# Substitutions in a nanobody designed against a RimP N-terminal domain protein

## The starting design

The starting design is a nanobody (VHH) that sits against a bacterial ribosome maturation factor RimP N-terminal domain-containing protein, touching it with all three complementarity-determining regions (CDRs).

Target sequence: MRINFKQKELIDELINTLIKKFPEVEFIDITESPEDSESLWINVTAPNDEDKEIELRAFASDKTTDILTDYGYHILVMPTRMRIPNCLLFGE

Starting nanobody: QLQLVESGGGLVQAGGSMRLSCAASRNIKYLISGWHRQAPGKQRELVAKIEDDDTDYADSVKGRFTISRDNTKNTVYLQMNSLKVEDTAVYYCAAGLFSGRFEYWGQGTQVTVSS

Residues are numbered sequentially along each chain, not by an antibody scheme. CDR1 lies along the target strand from Ile28 to Glu32, acidic CDR2 residues pair with target Arg2 and Lys8, and CDR3 meets the target helix around Asp12. All structures are predicted, and all outcomes come from scoring those models, not from measurement. Each variant is compared with its parent sequence, the best design up to that point.

## Valine in place of Tyr30

With valine in place of Tyr30 in CDR1, the variant is far inferior by the score. The tyrosine rests against target Met1, Ile3, Ile30, Glu32 and Leu40, and hydrogen-bonds to Glu32 and the Met1 backbone. The variant cannot be placed confidently on the target, probably because valine is too short to fill this site and has no hydroxyl.

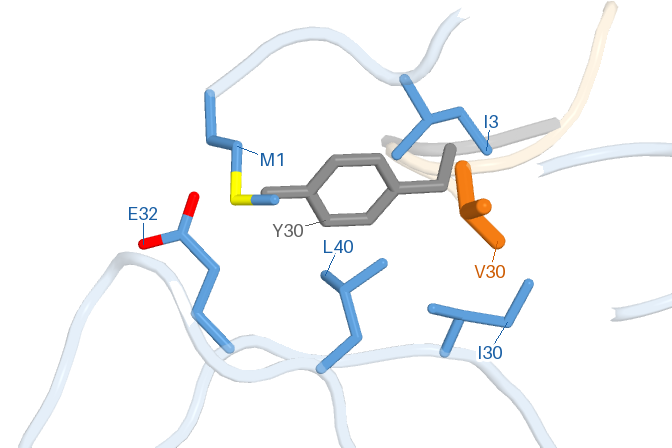
Valine (orange) in place of Tyr30 (gray), overlaid on the parent pose, with target Met1, Ile3, Ile30, Glu32 and Leu40 in blue. These views use one predicted model apiece and draw its polar contacts as dashes; some don't hold up in repeat predictions, and the text doesn't count them.

## Tyrosine in place of Arg101, valine in place of Tyr104

These two CDR3 substitutions give a far inferior score. In the parent sequence, Arg101 forms a salt bridge with target Asp12, and Tyr104 lies against target Phe27. No reliable pose emerges, which could reflect loss of the charge, the ring or both.

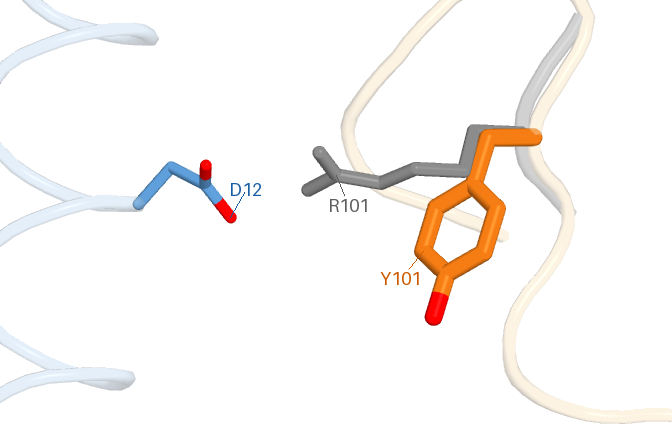
Tyrosine in place of Arg101, overlaid on the parent pose beside target Asp12.

## Arginine in place of Glu103

This charge reversal in CDR3 leaves the score about level, and the parent sequence is retained. Glu103 sits near the like-charged target Asp12, whereas arginine only grazes target Asn16. The pose shifts: binder Asp52 gains a salt bridge to target Lys8, but binder Leu97 and Phe98 lose helix contacts. Gains and losses may cancel.

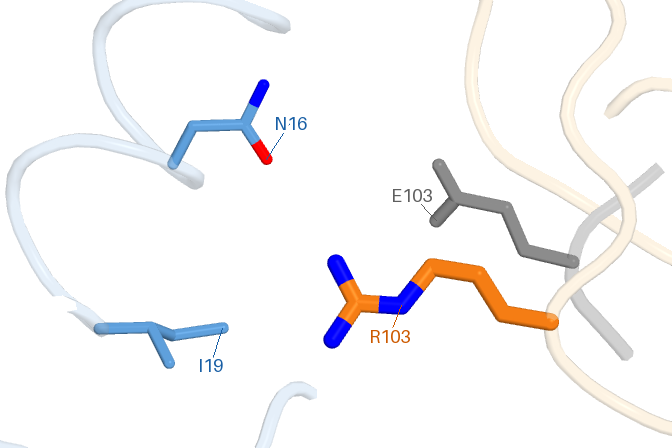
Arginine in place of Glu103, with target Asn16 and Ile19.

## Lysine in place of both Asn27 and Arg101

The double lysine variant is far inferior by the score, and its placement is uncertain. Asn27 in CDR1 had touched target Asp29 and Thr31, with a backbone hydrogen bond to Asp29. Lysine preserves the charge that Arg101 offers target Asp12, so keeping that charge is not sufficient here, although either substitution could be responsible.

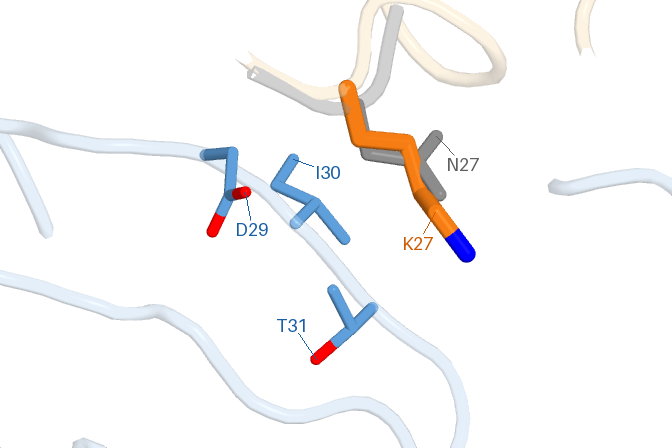
Lysine in place of Asn27, with target Asp29, Ile30 and Thr31.

## Valine in place of Tyr30, tyrosine in place of Arg101

By the score, this combination is far inferior. It removes both the CDR1 ring beside target Ile3 and the salt bridge to target Asp12, and yields no dependable pose. Valine at position 30 already causes a large drop alone, so little can be inferred about position 101.

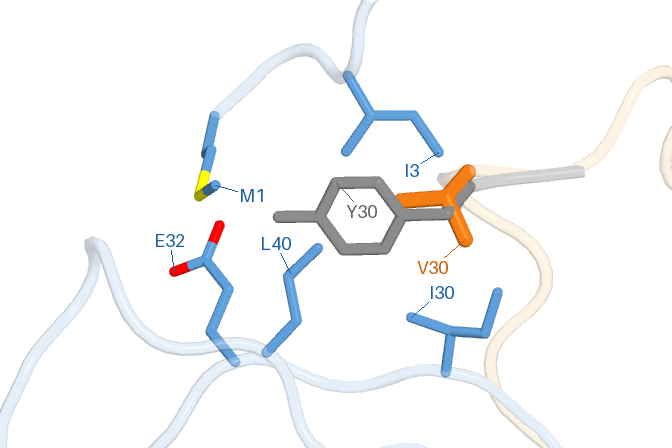
Valine in place of Tyr30, superimposed on the parent pose among target Met1, Ile3, Ile30, Glu32 and Leu40.

## Histidine in place of Asn27, glutamate in place of Phe98

This variant also proves far inferior, with no confidently predicted arrangement. Phe98 in CDR3 had covered Phe5, Lys8, Glu9 and Asp12 of the target helix. Glutamate would bring negative charge toward two acidic residues, a plausible penalty, but histidine may also disturb the contact with target Asp29 and Thr31.

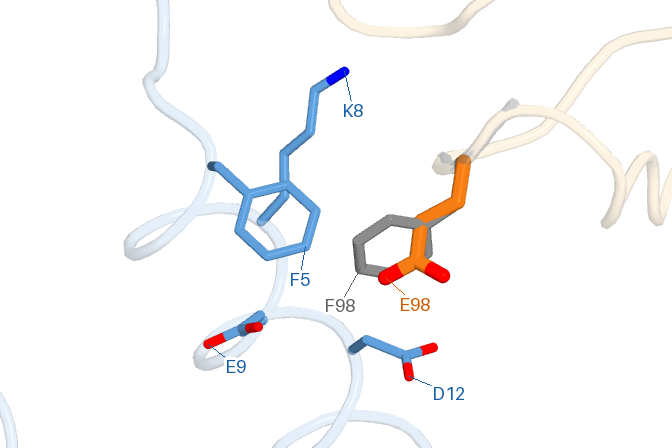
Glutamate in place of Phe98, overlaid on the parent pose with target Phe5, Lys8, Glu9 and Asp12.

## Threonine in place of Arg101, glutamine in place of Tyr104

The score rates this polar pair inferior. Neither new residue keeps a steady contact, so the salt bridge to target Asp12 and the ring contact with target Phe27 disappear. In the shifted pose, CDR3 gains packing on target Ile11 and Ile15, but binder Asn27 leaves the target strand. Changes in one loop can thus unsettle another.

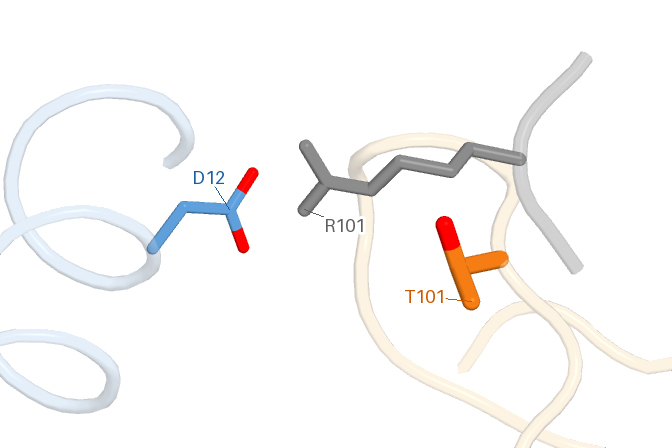
Threonine in place of Arg101, with target Asp12.

## Valine in place of Leu97

Shortening this CDR3 side chain makes the design inferior by the score. Leu97 touches target Asp12 and hydrogen-bonds through its backbone to target Lys8. Valine contacts target Ile11 and Asp12 but lacks that bond, perhaps because branching near the backbone alters how the loop sits.

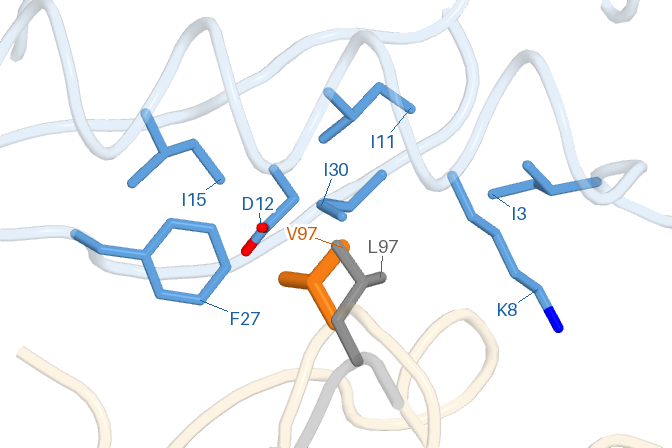
Valine in place of Leu97, with target residues including Lys8, Ile11, Asp12 and Ile15.

## Tyrosine in place of Arg26

Tyrosine at this CDR1 position is superior by the score, and the variant becomes the parent sequence. The ring keeps arginine's contacts with target Ile28 and Asp29 and also reaches Pro85 in a target loop. Aromatic rings pack well against proline, which may outweigh the loss of the hydrogen bond from binder Tyr30 to target Met1.

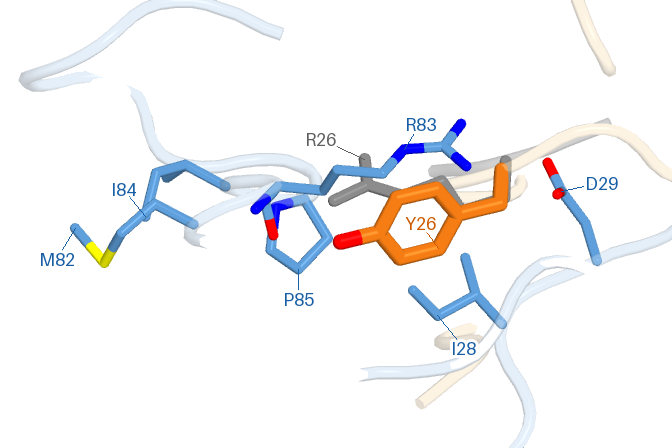
Tyrosine in place of Arg26, with target Ile28, Asp29 and Met82 through Pro85.

## Valine in place of Ile32, arginine in place of Glu103

Together these substitutions are superior by the score, and both are carried forward. Ile32 in CDR1 had only brushed target Lys8, and neither new residue contacts the target steadily. As the pose shifts, binder Tyr30 regains its bond to target Met1, binder Asp52 pairs with target Lys8, and binder Leu97 moves from target Asp12 to Ile15, while binder Phe98 loses some packing. Relief of repulsion near target Asp12 may help, but arginine alone made little difference earlier, so neither substitution can take sole credit.

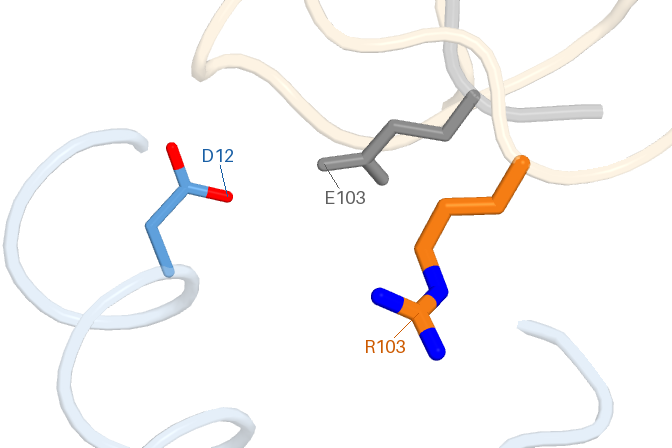
Arginine in place of Glu103, with target Asp12.

## Aspartate in place of Glu51, leucine in place of Ser99

A superior score makes this variant the new parent sequence. In CDR2, aspartate preserves the salt bridge to target Lys8, although binder Asp52 loses its own. In CDR3, leucine keeps serine's backbone hydrogen bond to target Asp12 and adds packing against target Phe5, Glu9 and Asp12. Fuller coverage of the helix is a plausible explanation, though the substitutions are not tested separately.

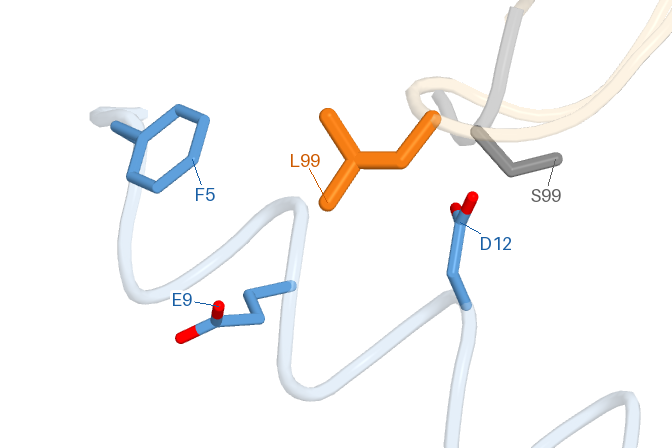
Leucine in place of Ser99, with target Phe5, Glu9 and Asp12.

## Glutamine in place of Tyr26, glutamate in place of Asn27

This CDR1 pair is far inferior by the score. In the parent sequence, Tyr26 now spans target Ile28, Asp29, Arg83 and Pro85, while the backbones of binder residues 24 to 26 hydrogen-bond to target Asn86. Neither replacement holds a contact, the pose moves, and those bonds vanish. Besides the missing ring, glutamate may be repelled by target Asp29, the former partner of binder Asn27.

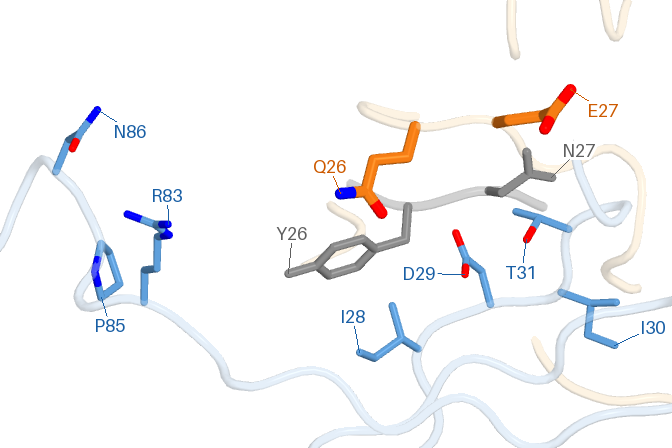
Glutamine and glutamate in place of Tyr26 and Asn27, with target Ile28 through Thr31, Arg83, Pro85 and Asn86.

## Valine in place of Tyr26, histidine in place of Lys29

The score again marks the variant as far inferior. Valine touches only target Asp29, and the nearby backbone bonds to target Asn86 are lost. Histidine trades lysine's salt bridge with target Glu32 for a glancing contact with target Met1. Both the shorter reach of valine and the largely neutral state of histidine may contribute.

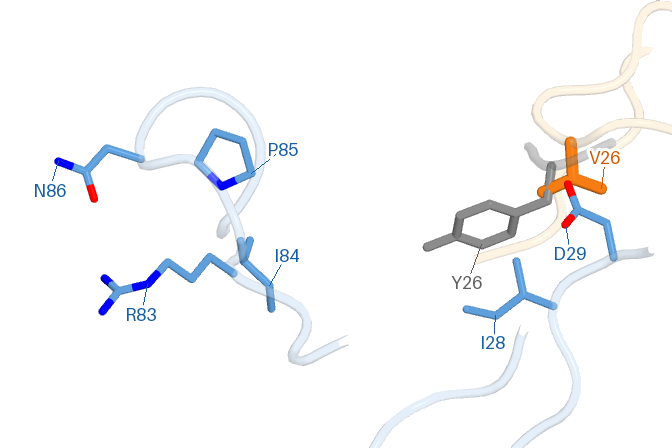
Valine in place of Tyr26, with target Ile28, Asp29 and Arg83 through Asn86.

## Threonine in place of Tyr26, tryptophan in place of Tyr30

Replacing both CDR1 tyrosines yields a far inferior score. Threonine touches target Asp29 and hydrogen-bonds to the backbone of target Ile28, but misses the loop around Pro85. Tryptophan keeps much of the packing at position 30, yet loses target Leu40 and the hydrogen bonds to target Met1 and Glu32. The larger ring does not reproduce tyrosine's polar contacts, though its share of the drop is unknown.

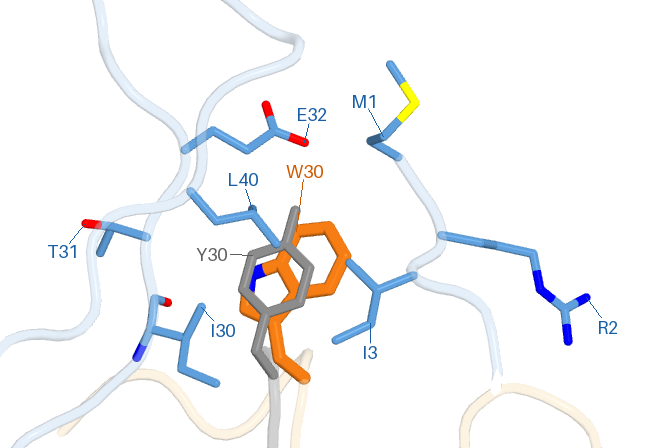
Tryptophan in place of Tyr30, with target Met1 through Ile3, Ile30 through Glu32, and Leu40.

## Arginine in place of Tyr26, serine in place of Gly100

This variant is inferior to the parent sequence by the score. In CDR3, serine hydrogen-bonds to target Asp12, which glycine scarcely reaches. Arginine, however, contacts only target Ile28 and Asp29, and neighbouring backbone bonds to target Asn86 and Asp29 disappear. The new bonds apparently fail to compensate, consistent with the earlier advantage of tyrosine over arginine.

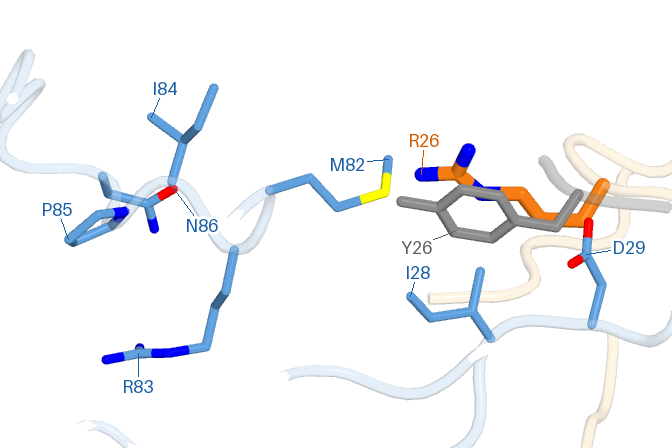
Arginine in place of Tyr26, with target Ile28, Asp29 and Met82 through Asn86.

## Serine in place of Asp51, asparagine in place of Tyr104

With these substitutions the score is inferior. Serine gives up the salt bridge to target Lys8, and asparagine gives up the contact with target Phe27. Binder Asp53 takes over the pairing with target Lys8, but hydrogen bonds to target Arg83 and Asn86 are lost, an effect the local contacts do not explain.

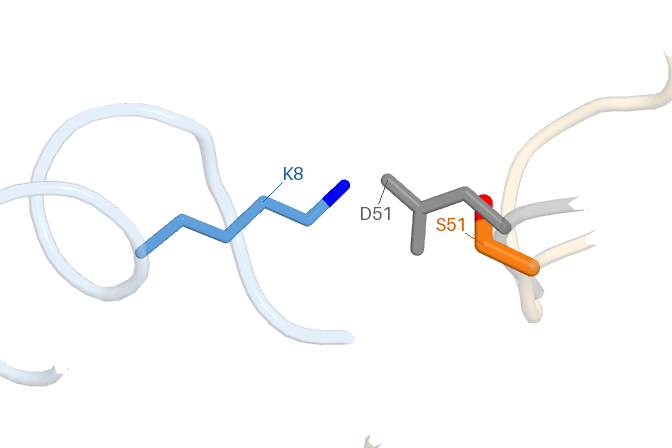
Serine in place of Asp51, with target Lys8.

## The resulting design

The best design carries tyrosine in place of Arg26, valine in place of Ile32, aspartate in place of Glu51, leucine in place of Ser99 and arginine in place of Glu103. It is far superior to the starting design by the score, and its interface is predicted with confidence.

Final nanobody: QLQLVESGGGLVQAGGSMRLSCAASYNIKYLVSGWHRQAPGKQRELVAKIDDDDTDYADSVKGRFTISRDNTKNTVYLQMNSLKVEDTAVYYCAAGLFLGRFRYWGQGTQVTVSS

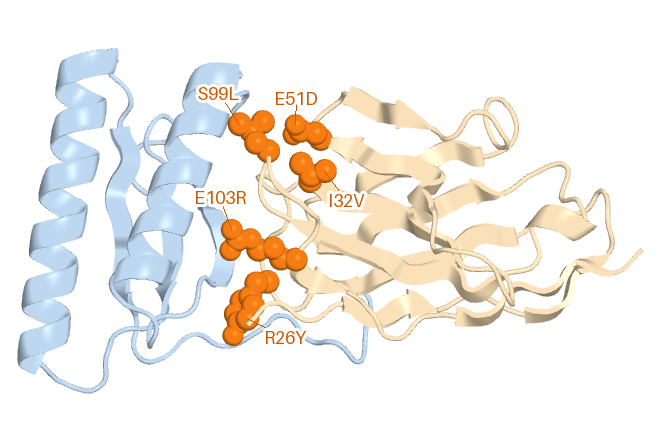
The final complex, with the target in pale blue, the binder in pale orange and the side chains that differ from the start as orange spheres.

## What the target wants from a binder

The predictions favor two tyrosines in CDR1, each supported by a single substitution. Tyr26 links the target strand to the loop around Pro85, and Tyr30 combines hydrophobic packing with hydrogen bonds to target Met1 and Glu32. Between them, binder Asn27 lies on the strand and Lys29 pairs with target Glu32.

Against the target helix, the favored CDR3 is hydrophobic, with Leu97, Phe98 and Leu99 providing packing and the latter two bonding through their backbones to target Asp12. Binder Tyr104 covers target Phe27, binder Arg103 hydrogen-bonds to target Asn16 in the final model, and CDR2 aspartates complement target Arg2 and Lys8.

The predictions disfavor valine at binder positions 30 and 97 and loss of the ring at 26. With less certainty, since the evidence comes from paired substitutions, they also argue against acidic residues at 27 and 98, removal of the charges at 29 and 51, and replacement of Arg101 or Tyr104.